The target was a flavin reductase family protein.

Target sequence: MTTTDPPGDVDLSGGERLRSVLRHHPAGVVVVTAAGPQGPAGCTVSSFSSASLRPPLVSLCLDHASTTWAAVRHSSRLAVHLLDARHRDLAARFAGRWDDRFGPATPWHPDDDGVPWLRTGTARLRCTVHRAVDVGDHALVIADVRRIDPGEAANPLVYLTGRYGVHTPL

Starting minibinder sequence: QRYTNAELRGMTDEELKEYAKQRAAERRAYYRSTPYGQEFFAAYRRRHNNNEEEAVEFIYDQLKARRNGDGDDDFDDDIN

A model of the two together, with the target as the first chain:
Amino acid sequence: MTTTDPPGDVDLSGGERLRSVLRHHPAGVVVVTAAGPQGPAGCTVSSFSSASLRPPLVSLCLDHASTTWAAVRHSSRLAVHLLDARHRDLAARFAGRWDDRFGPATPWHPDDDGVPWLRTGTARLRCTVHRAVDVGDHALVIADVRRIDPGEAANPLVYLTGRYGVHTPL
Amino acid sequence: QRYTNAELRGMTDEELKEYAKQRAAERRAYYRSTPYGQEFFAAYRRRHNNNEEEAVEFIYDQLKARRNGDGDDDFDDDIN
């Protein structure tokens, strides 16, 4: 430690080093959507994972500053859209400006609970929040999978080194 | 008019709340004008109270969180 820095300041440096290392770890890509009071909300997420089969639970992290987190926290309902190689532009759109997300380029409709559904052609998960835990700058959301809309099997969209790609098996 | 996180840090809570009112109104008007926007708000109202104050409160809370240097509600994203 330098003579003037408390241990908490070292944690900020540790976070940037962690991000640098994790850029080289591939992640699957989903879009999460939920209904907010200001309108439909949704964002691209690379932290999605299976959590349990019995009961069927999935996990994902949403930034506390995210309008998608605000919508999920408020409604306790969310949709998860698995993405494949066709969806690079969709994934980029849901990481970009809010007014591009549910605009003319994005086929979507609300369900009976107001949850926005994207017409991805892939598997989609209808979820309710099982539990959410504050974990630093994110909420770790554990979600009950209530229904699975089946979809086409296709080459998954992968995020690696800040770029979208696909899986090439060995 | 959009503000960066650094510009938000320079706002008082009162200024931030007024900005939240502007942003909430803009978003609701935009979605109300789009395909499925009317259907969305009808479905939302069945589950929630669809009032302007609730939308302002959610935007205000987001803006307060952004003053910590994280995220932009125009570019709300969890990918890095």
């Amino acid at each position: 430690m330098t003579t003037t820095d408390p241990p908490g300041d070292v944690d900020l440096s540790g976070g940037e080093r962690l991000r640098s290392v994790l850029r080289h770890h591939p992640a699957g890509v989903v879009v999460v959507t939920a209904a907010g009071p200001q309108g439909p909300a949704g964002c691209t997420v690379s932290s999605f994972s299976s959590a349990s089969l019995r009961p069927p639970l999935v996990s994902l992290c949403l930034d506390h500053a995210s309008t998608t987190w605000a919508a999920v926290r408020h409604s306790s309902r969310l949709a998860v859209h698995l993405l494949d190689a066709r969806h690079r532009d969709l994934a980029a759109r849901f990481a970009g400006r809010w007014d591009d997300r549910f605009g003319p380029a994005t086929p979507w409709h609300p369900d009976d609970d107001g949850v926005p559904w994207l017409r991805t052609g892939t598997a989609r998960l209808r979820c309710t929040v099982h539990r959410a835990v504050d974990v630093g700058d994110h909420a770790l959301v554990i979600a009950d999978v209530r229904r699975i809309d089946p979809g086409e099997a296709a080459n998954p969209l992968v995020y690696l080194t800040g770029r979208y790609g696909v899986h090439t098996p060995l | 008019q959009r503000y960066t996180n650094a510009e938000l840090r320079g706002m008082t809570d009162e200024e931030l709340k007024e900005y939240a009112k502007q942003r909430a109104a803009e978003r609701r008007a935009y979605y109300r004008s789009t395909p499925y926007g009317q259907e969305f708000f009808a479905a939302y109202r069945r589950r929630h109270n669809n009032n302007e104050e609730e939308a302002v409160e959610f935007i205000y809370d987001q803006l307060k969180a952004r003053r910590n240097g994280d995220g932009d509600d125009d570019f709300d994203d969890d990918i890095n």

All structures and outcomes described here were predicted by computation, and none was confirmed by experiment.

## Design 1: Asp73

In silico, the variant with glutamine in place of the binder's loop residue Asp73 had an affinity on par with the starting design, the first baseline. Aspartate had only grazed the target's Trp98, and glutamine lay just as loosely against its Asp63 and Ala65, suggesting that this peripheral charge mattered little. The replacement was not retained.

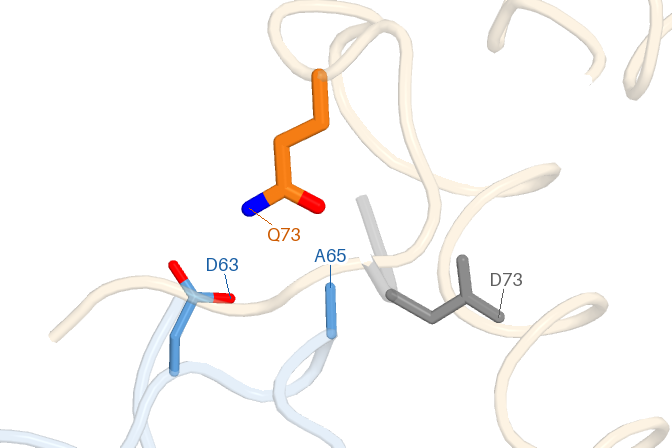
Glutamine in place of Asp73 near target Asp63 and Ala65, with the old binder overlaid on the new pose (old side chain gray, new orange, target residues blue). These views use one predicted model apiece and draw its polar contacts as dashes; a bond that most other predictions lack is treated as absent in the text.

## Design 2: Phe40 and Asp74

With arginine in place of Phe40 in helix 3 and glutamate in place of loop residue Asp74, the predicted outcome for target engagement was a large loss. Phe40 had occupied a largely nonpolar patch formed by the target's Ala35, Gly39, Pro40, Trp108, Pro110 and Gly114, while Asp74 had hydrogen-bonded to the target's Arg97 and Trp98. A charge would probably suit that patch poorly, but the variant could not be placed reliably, and the two effects were not separable.

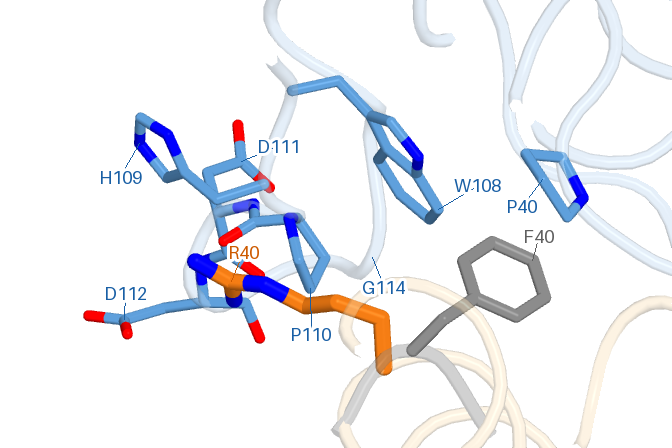
Arginine in place of Phe40, overlaid on the earlier pose near target Pro40, Trp108 and Pro110.

## Design 3: Arg27 and Asn80

The binder was modified with lysine in place of Arg27 in helix 2 and glutamine in place of the terminal Asn80, and its predicted affinity rose. Lysine rested against the target's Gln38 and Trp98, as arginine had. Glutamine kept a faint contact with the target's Tyr159 and also brushed its Arg19 and Ser46. These small differences did not explain the gain. Both replacements entered the baseline.

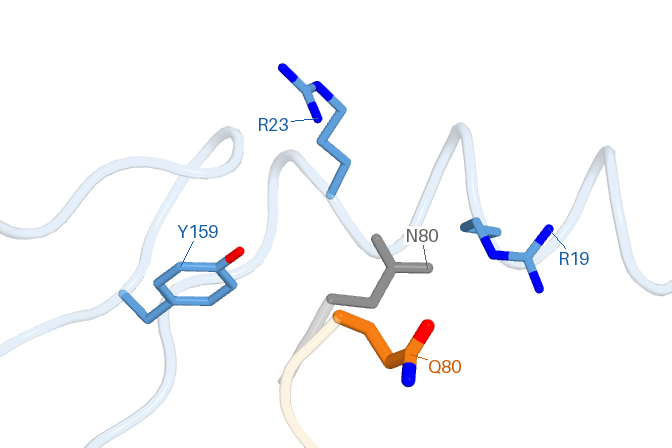
Glutamine in place of Asn80, near target Arg19, Arg23 and Tyr159.

## Design 4: Tyr30 and Asp78

With arginine in place of Tyr30 in helix 2 and tyrosine in place of Asp78 in the C-terminal loop, computed affinity declined sharply relative to the baseline. Arginine preserved a hydrogen bond to the backbone of target Asp99, but binder positions 30 and 31 both lost their packing against target Trp98. Position 78 left the like charge of target Asp63 and bonded through its backbone to target Ser46. Lost aromatic packing may have outweighed any relief of repulsion.

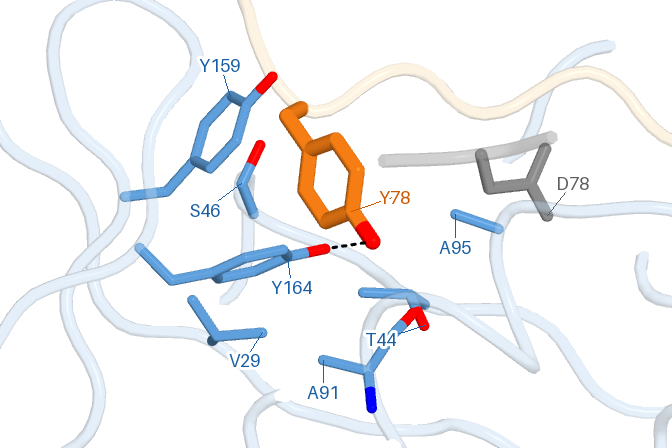
Tyrosine in place of Asp78 near target Thr44, Ser46 and Tyr159, with the old binder overlaid on the new pose.

## Design 5: Phe40

The modelled outcome of alanine in place of the binder's Phe40 was a large loss of engagement. No reliable bound arrangement emerged. A methyl group cannot fill the space the ring had occupied among the target's Pro40, Trp108 and Pro110, so this single replacement pointed to Phe40 as an anchor.

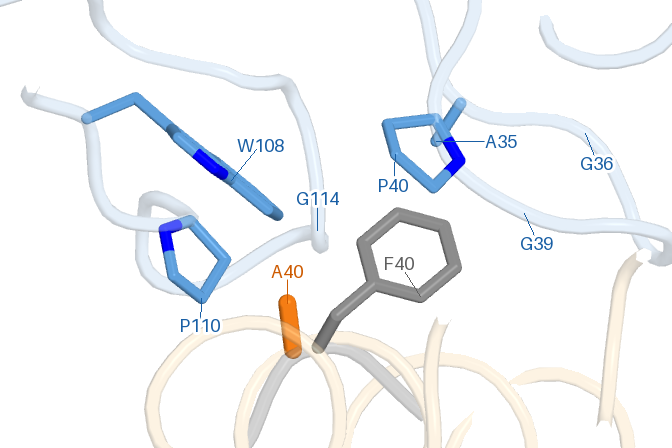
Alanine in place of Phe40, overlaid on the earlier pose near target Ala35, Pro40 and Trp108.

## Design 6: Phe41 and Asp78

The binder received tryptophan in place of Phe41 in helix 3 and asparagine in place of Asp78, and its expected affinity fell steeply. The larger ring reached the target's Pro37 as well as Gln38 and Gly39, whereas asparagine only skimmed its Ser46 and His138. Meanwhile, binder Arg28 lost its packing against target Gln38, and binder Tyr30 its contacts with target Trp98 and Asp99. Helix 2 may have been unsettled, although neither replacement was isolated.

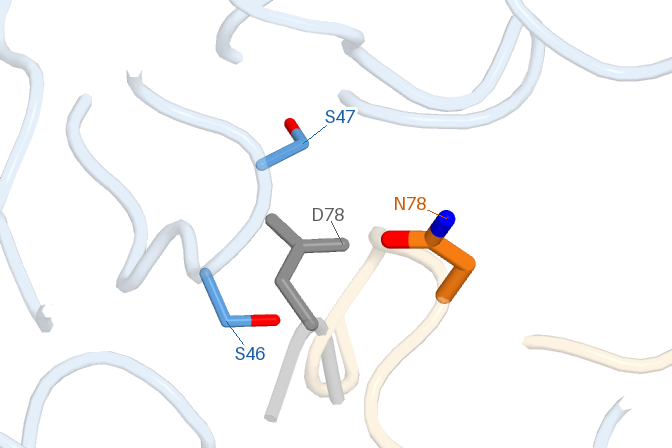
Asparagine in place of Asp78 near target Ser46 and Ser47, with the old binder overlaid on the new pose.

## Design 7: Glu39, His48 and Gln62

In silico, the variant with arginine in place of Glu39, tyrosine in place of His48 and histidine in place of Gln62 had far lower affinity than the baseline. In helix 3, position 39 loosened from target Pro110, while Tyr48 gained packing and a hydrogen bond at target Ser75. In helix 4, position 62 exchanged a hydrogen bond to the backbone of target Ala65 for packing against target Thr67. The binder's Arg28 and Tyr30 lost contacts despite new salt bridges elsewhere, leaving no single evident cause.

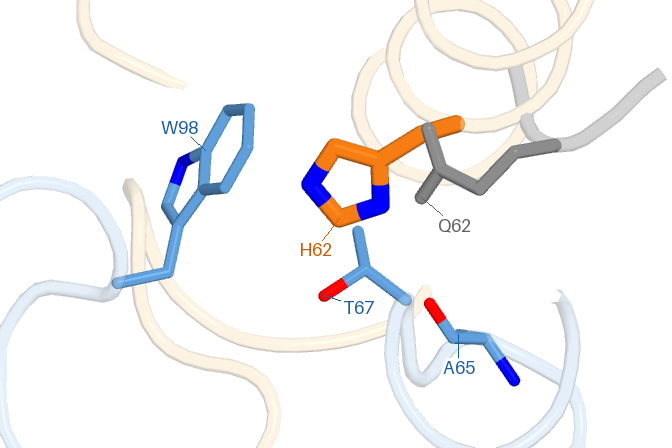
Histidine in place of Gln62, near target Ala65, Thr67 and Trp98.

## Design 8: Phe41, Tyr44 and His48

For leucine in place of Phe41, isoleucine in place of Tyr44 and tyrosine in place of His48, all in helix 3, the predicted outcome was improved engagement. Leu41 made no consistent target contact, and Ile44 kept packing against target Pro37 but gave up the hydrogen bond to target His74. Unlike the loosely placed histidine, Tyr48 lay against target Ser75 and bonded to the backbone of target Asp113. The binder's Asn50 also engaged the target's Pro37 and His74, perhaps compensating for the smaller residue at 44. All three replacements were carried forward, their separate contributions unknown.

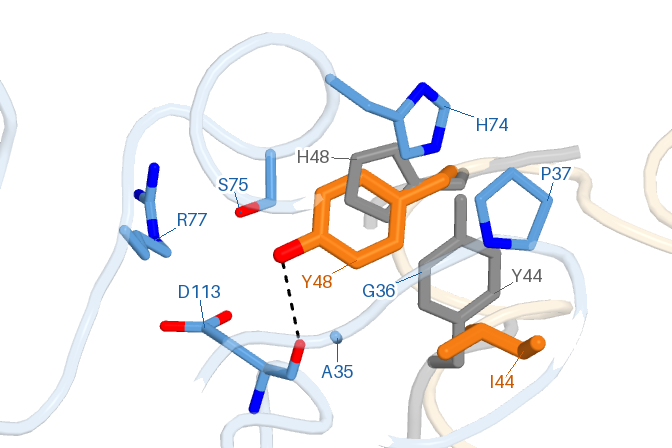
Isoleucine in place of Tyr44 and tyrosine in place of His48, near target Pro37, His74, Ser75 and Asp113.

## Design 9: Gln62

Histidine in place of Gln62 was now the binder's only change, and modelled affinity held steady. Both polar side chains rested against the target's Thr67, and the baseline kept glutamine. This tolerance, together with the previous design, cast suspicion on the binder's Arg39 in design 7, although the backgrounds differed.

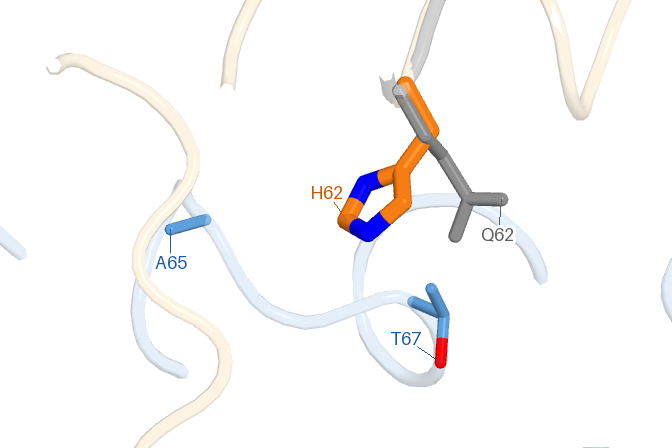
Histidine in place of Gln62, near target Ala65 and Thr67.

## Design 10: Arg46 and Gln80

With valine in place of Arg46 in helix 3 and tryptophan in place of the terminal Gln80, computed affinity dropped far below the baseline. Valine lost arginine's light contact with target Asp112, while tryptophan settled against target Leu22. The binder's Asn50 also lost its hydrogen bond to target His74. Removing a positive charge near an acidic target loop may have been costly, but the bulky terminus could equally have contributed.

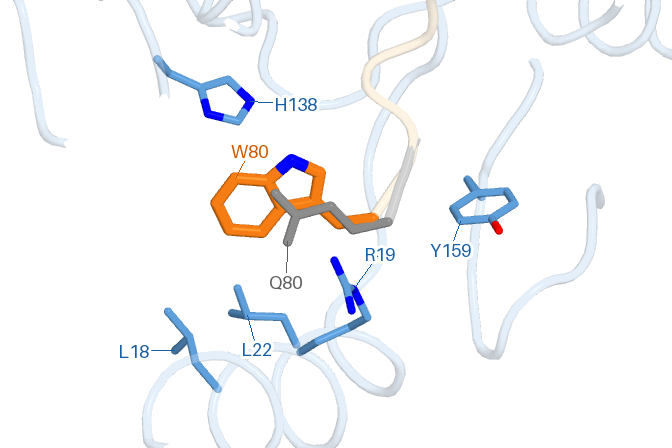
Tryptophan in place of Gln80, near target Arg19, Leu22 and Tyr159.

## Design 11: Phe58, Asp77 and Asp78

The predicted outcome of tyrosine in place of Phe58, proline in place of Asp77 and glutamate in place of Asp78 was a loss of engagement. In helix 4, Tyr58 kept the ring's contacts with target Pro37, Gln38 and Ala70. The pose shifted, however, and both new loop residues met target Tyr159. Glu78 formed a salt bridge with target Arg23, abandoning aspartate's contacts with target Val45, Leu62 and Asp63. The shorter acid may have fitted its original site better.

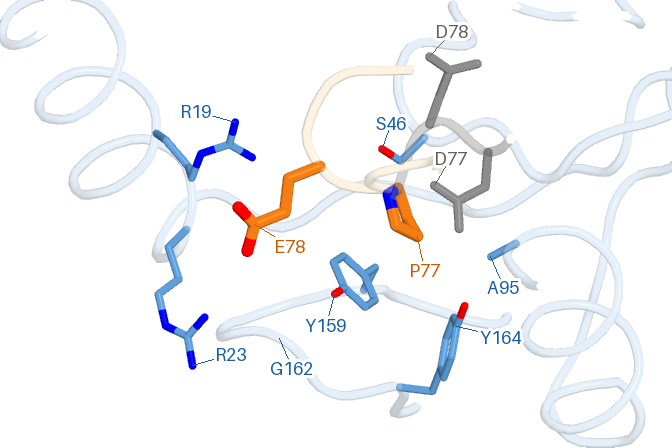
Proline in place of Asp77 and glutamate in place of Asp78 near target Arg23, Ser46 and Tyr159, with the old binder overlaid on the new pose.

## Design 12: Phe75

The binder's C-terminal loop was given aspartate in place of Phe75, and its expected affinity fell. The ring had lightly touched the target's Ala95, Gly96 and Arg97, and aspartate remained near the last two. Although the binder's final two residues gained contacts, losing nonpolar surface or adding charge to an already acidic loop apparently cost more.

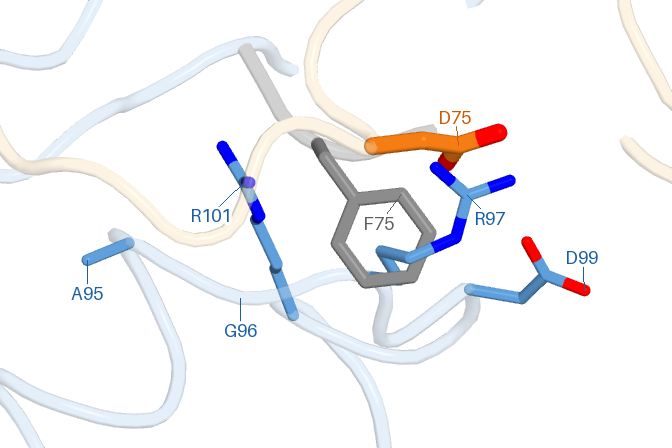
Aspartate in place of Phe75, near target Ala95, Gly96 and Arg97.

## Design 13: Tyr31

In silico, the affinity of the variant with glutamine in place of Tyr31 in helix 2 declined relative to the baseline. Tyrosine had covered the target's Gly39, Pro40 and Trp108, sharing this patch with the binder's Phe40. Glutamine instead hydrogen-bonded to the backbone of target Gln38, which seemed an inadequate substitute for a broad aromatic face.

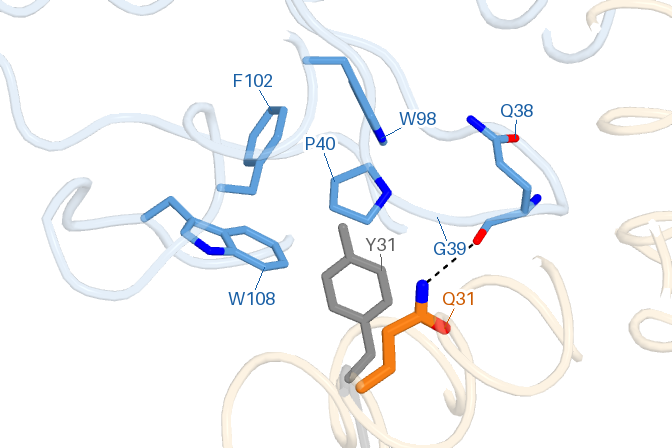
Glutamine in place of Tyr31, near target Gln38, Pro40 and Trp108.

## Design 14: Tyr31, Asp77 and Asp78

With glutamine in place of Tyr31 and leucine in place of both Asp77 and Asp78, the modelled outcome was a large loss of engagement. Gln31 again traded packing for a hydrogen bond. The pose shifted, bringing both leucines toward target Leu22 and removing the bond from position 78 to the backbone of target Asp63. Because the loss exceeded that with Gln31 alone, the leucine pair probably added a penalty of its own.

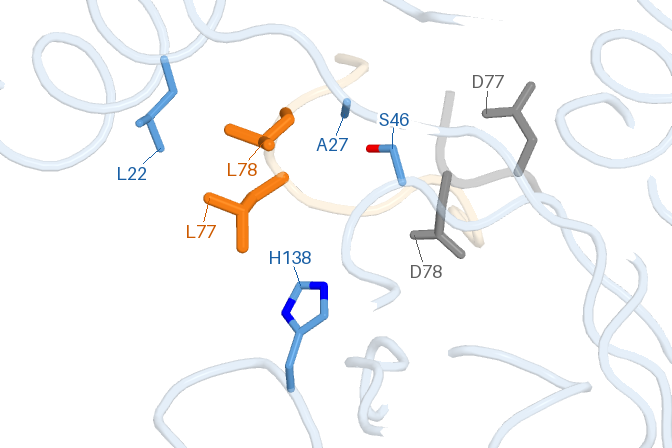
Leucine in place of Asp77 and Asp78 near target Leu22, Ser46 and His138, with the old binder overlaid on the new pose.

## Design 15: Asn50

The binder was modified with tryptophan in place of Asn50, in the loop after helix 3, and its predicted affinity rose. Asparagine had touched target Pro37 and hydrogen-bonded to target His74. The indole spread across the target's Ala35, Gly36, Pro37, His74 and Ser75, and the binder's Phe58 also reached that histidine. This wider packing appeared to outweigh the lost hydrogen bond and the contacts surrendered by the binder's Ile44 and Ala55. Trp50 joined the baseline.

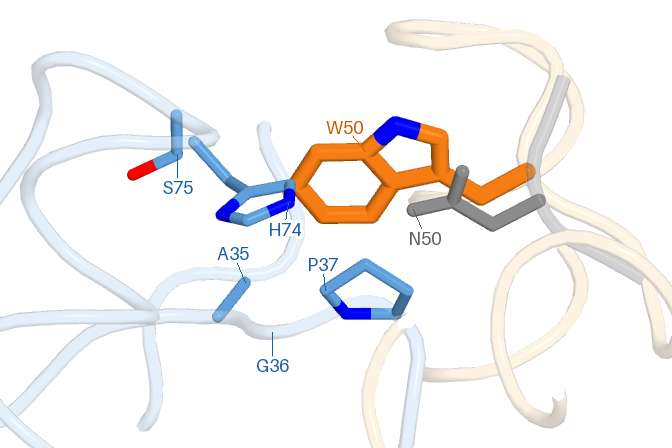
Tryptophan in place of Asn50, near target Ala35, Pro37, His74 and Ser75.

## Design 16: Phe40 and Arg47

With tyrosine in place of Phe40 and isoleucine in place of Arg47, both in helix 3, computed affinity declined greatly relative to the baseline. Tyrosine kept the ring's packing and added hydrogen bonds to the backbone of target Gly36 and Gly39. Isoleucine forfeited the salt bridge with target Asp113, and the binder's Ile79 lost its packing against target Thr44 and Tyr159. The missing salt bridge or the cost of burying a hydroxyl could have been responsible, and neither replacement was kept.

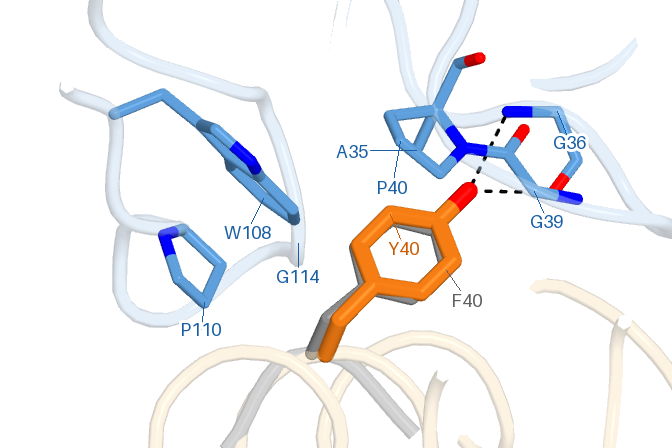
Tyrosine in place of Phe40, near target Gly36, Gly39, Pro40 and Trp108.

## What the predictions favored

Design 15 was the best overall, with a confidently modelled interface and far better predicted binding than the start. It carried the new residues Lys27, Leu41, Ile44, Tyr48, Trp50 and Gln80.

Final sequence: QRYTNAELRGMTDEELKEYAKQRAAEKRAYYRSTPYGQEFLAAIRRRYNWNEEEAVEFIYDQLKARRNGDGDDDFDDDIQ

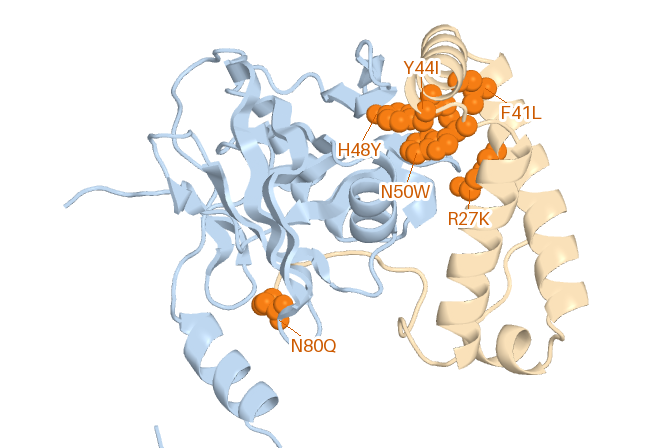
The final complex, with the target pale blue, the binder pale orange and side chains that differ from the start as orange spheres.

The predictions favored aromatic side chains around the target's Ala35 to Pro40 segment. Single replacements supported the binder's Phe40 and Tyr31 beside target Pro40, and its Trp50 across target Pro37, His74 and Ser75. Binder Phe58 added to this packing. Evidence from combined replacements, and therefore less certain, favored tyrosine at binder position 48 and arginine at 47, both engaging target Asp113.

In the binder's C-terminal loop, the predictions favored keeping the ring of Phe75 and probably the short, acidic Asp78, which in the final model hydrogen-bonded to target Thr44, Asp63 and His138. Every design that replaced Asp78 fared worse, though always with other changes. The binder's Asp76 supplied hydrogen bonds around target Ser66 to Thr68, and its Ile79 a nonpolar contact with target Tyr159 and Tyr164, but neither was varied. Binder positions 62 and 73 tolerated the polar alternatives tried. The changes most clearly disfavored were those that exchanged the binder's rings at positions 31, 40 and 75 for small, polar or charged side chains.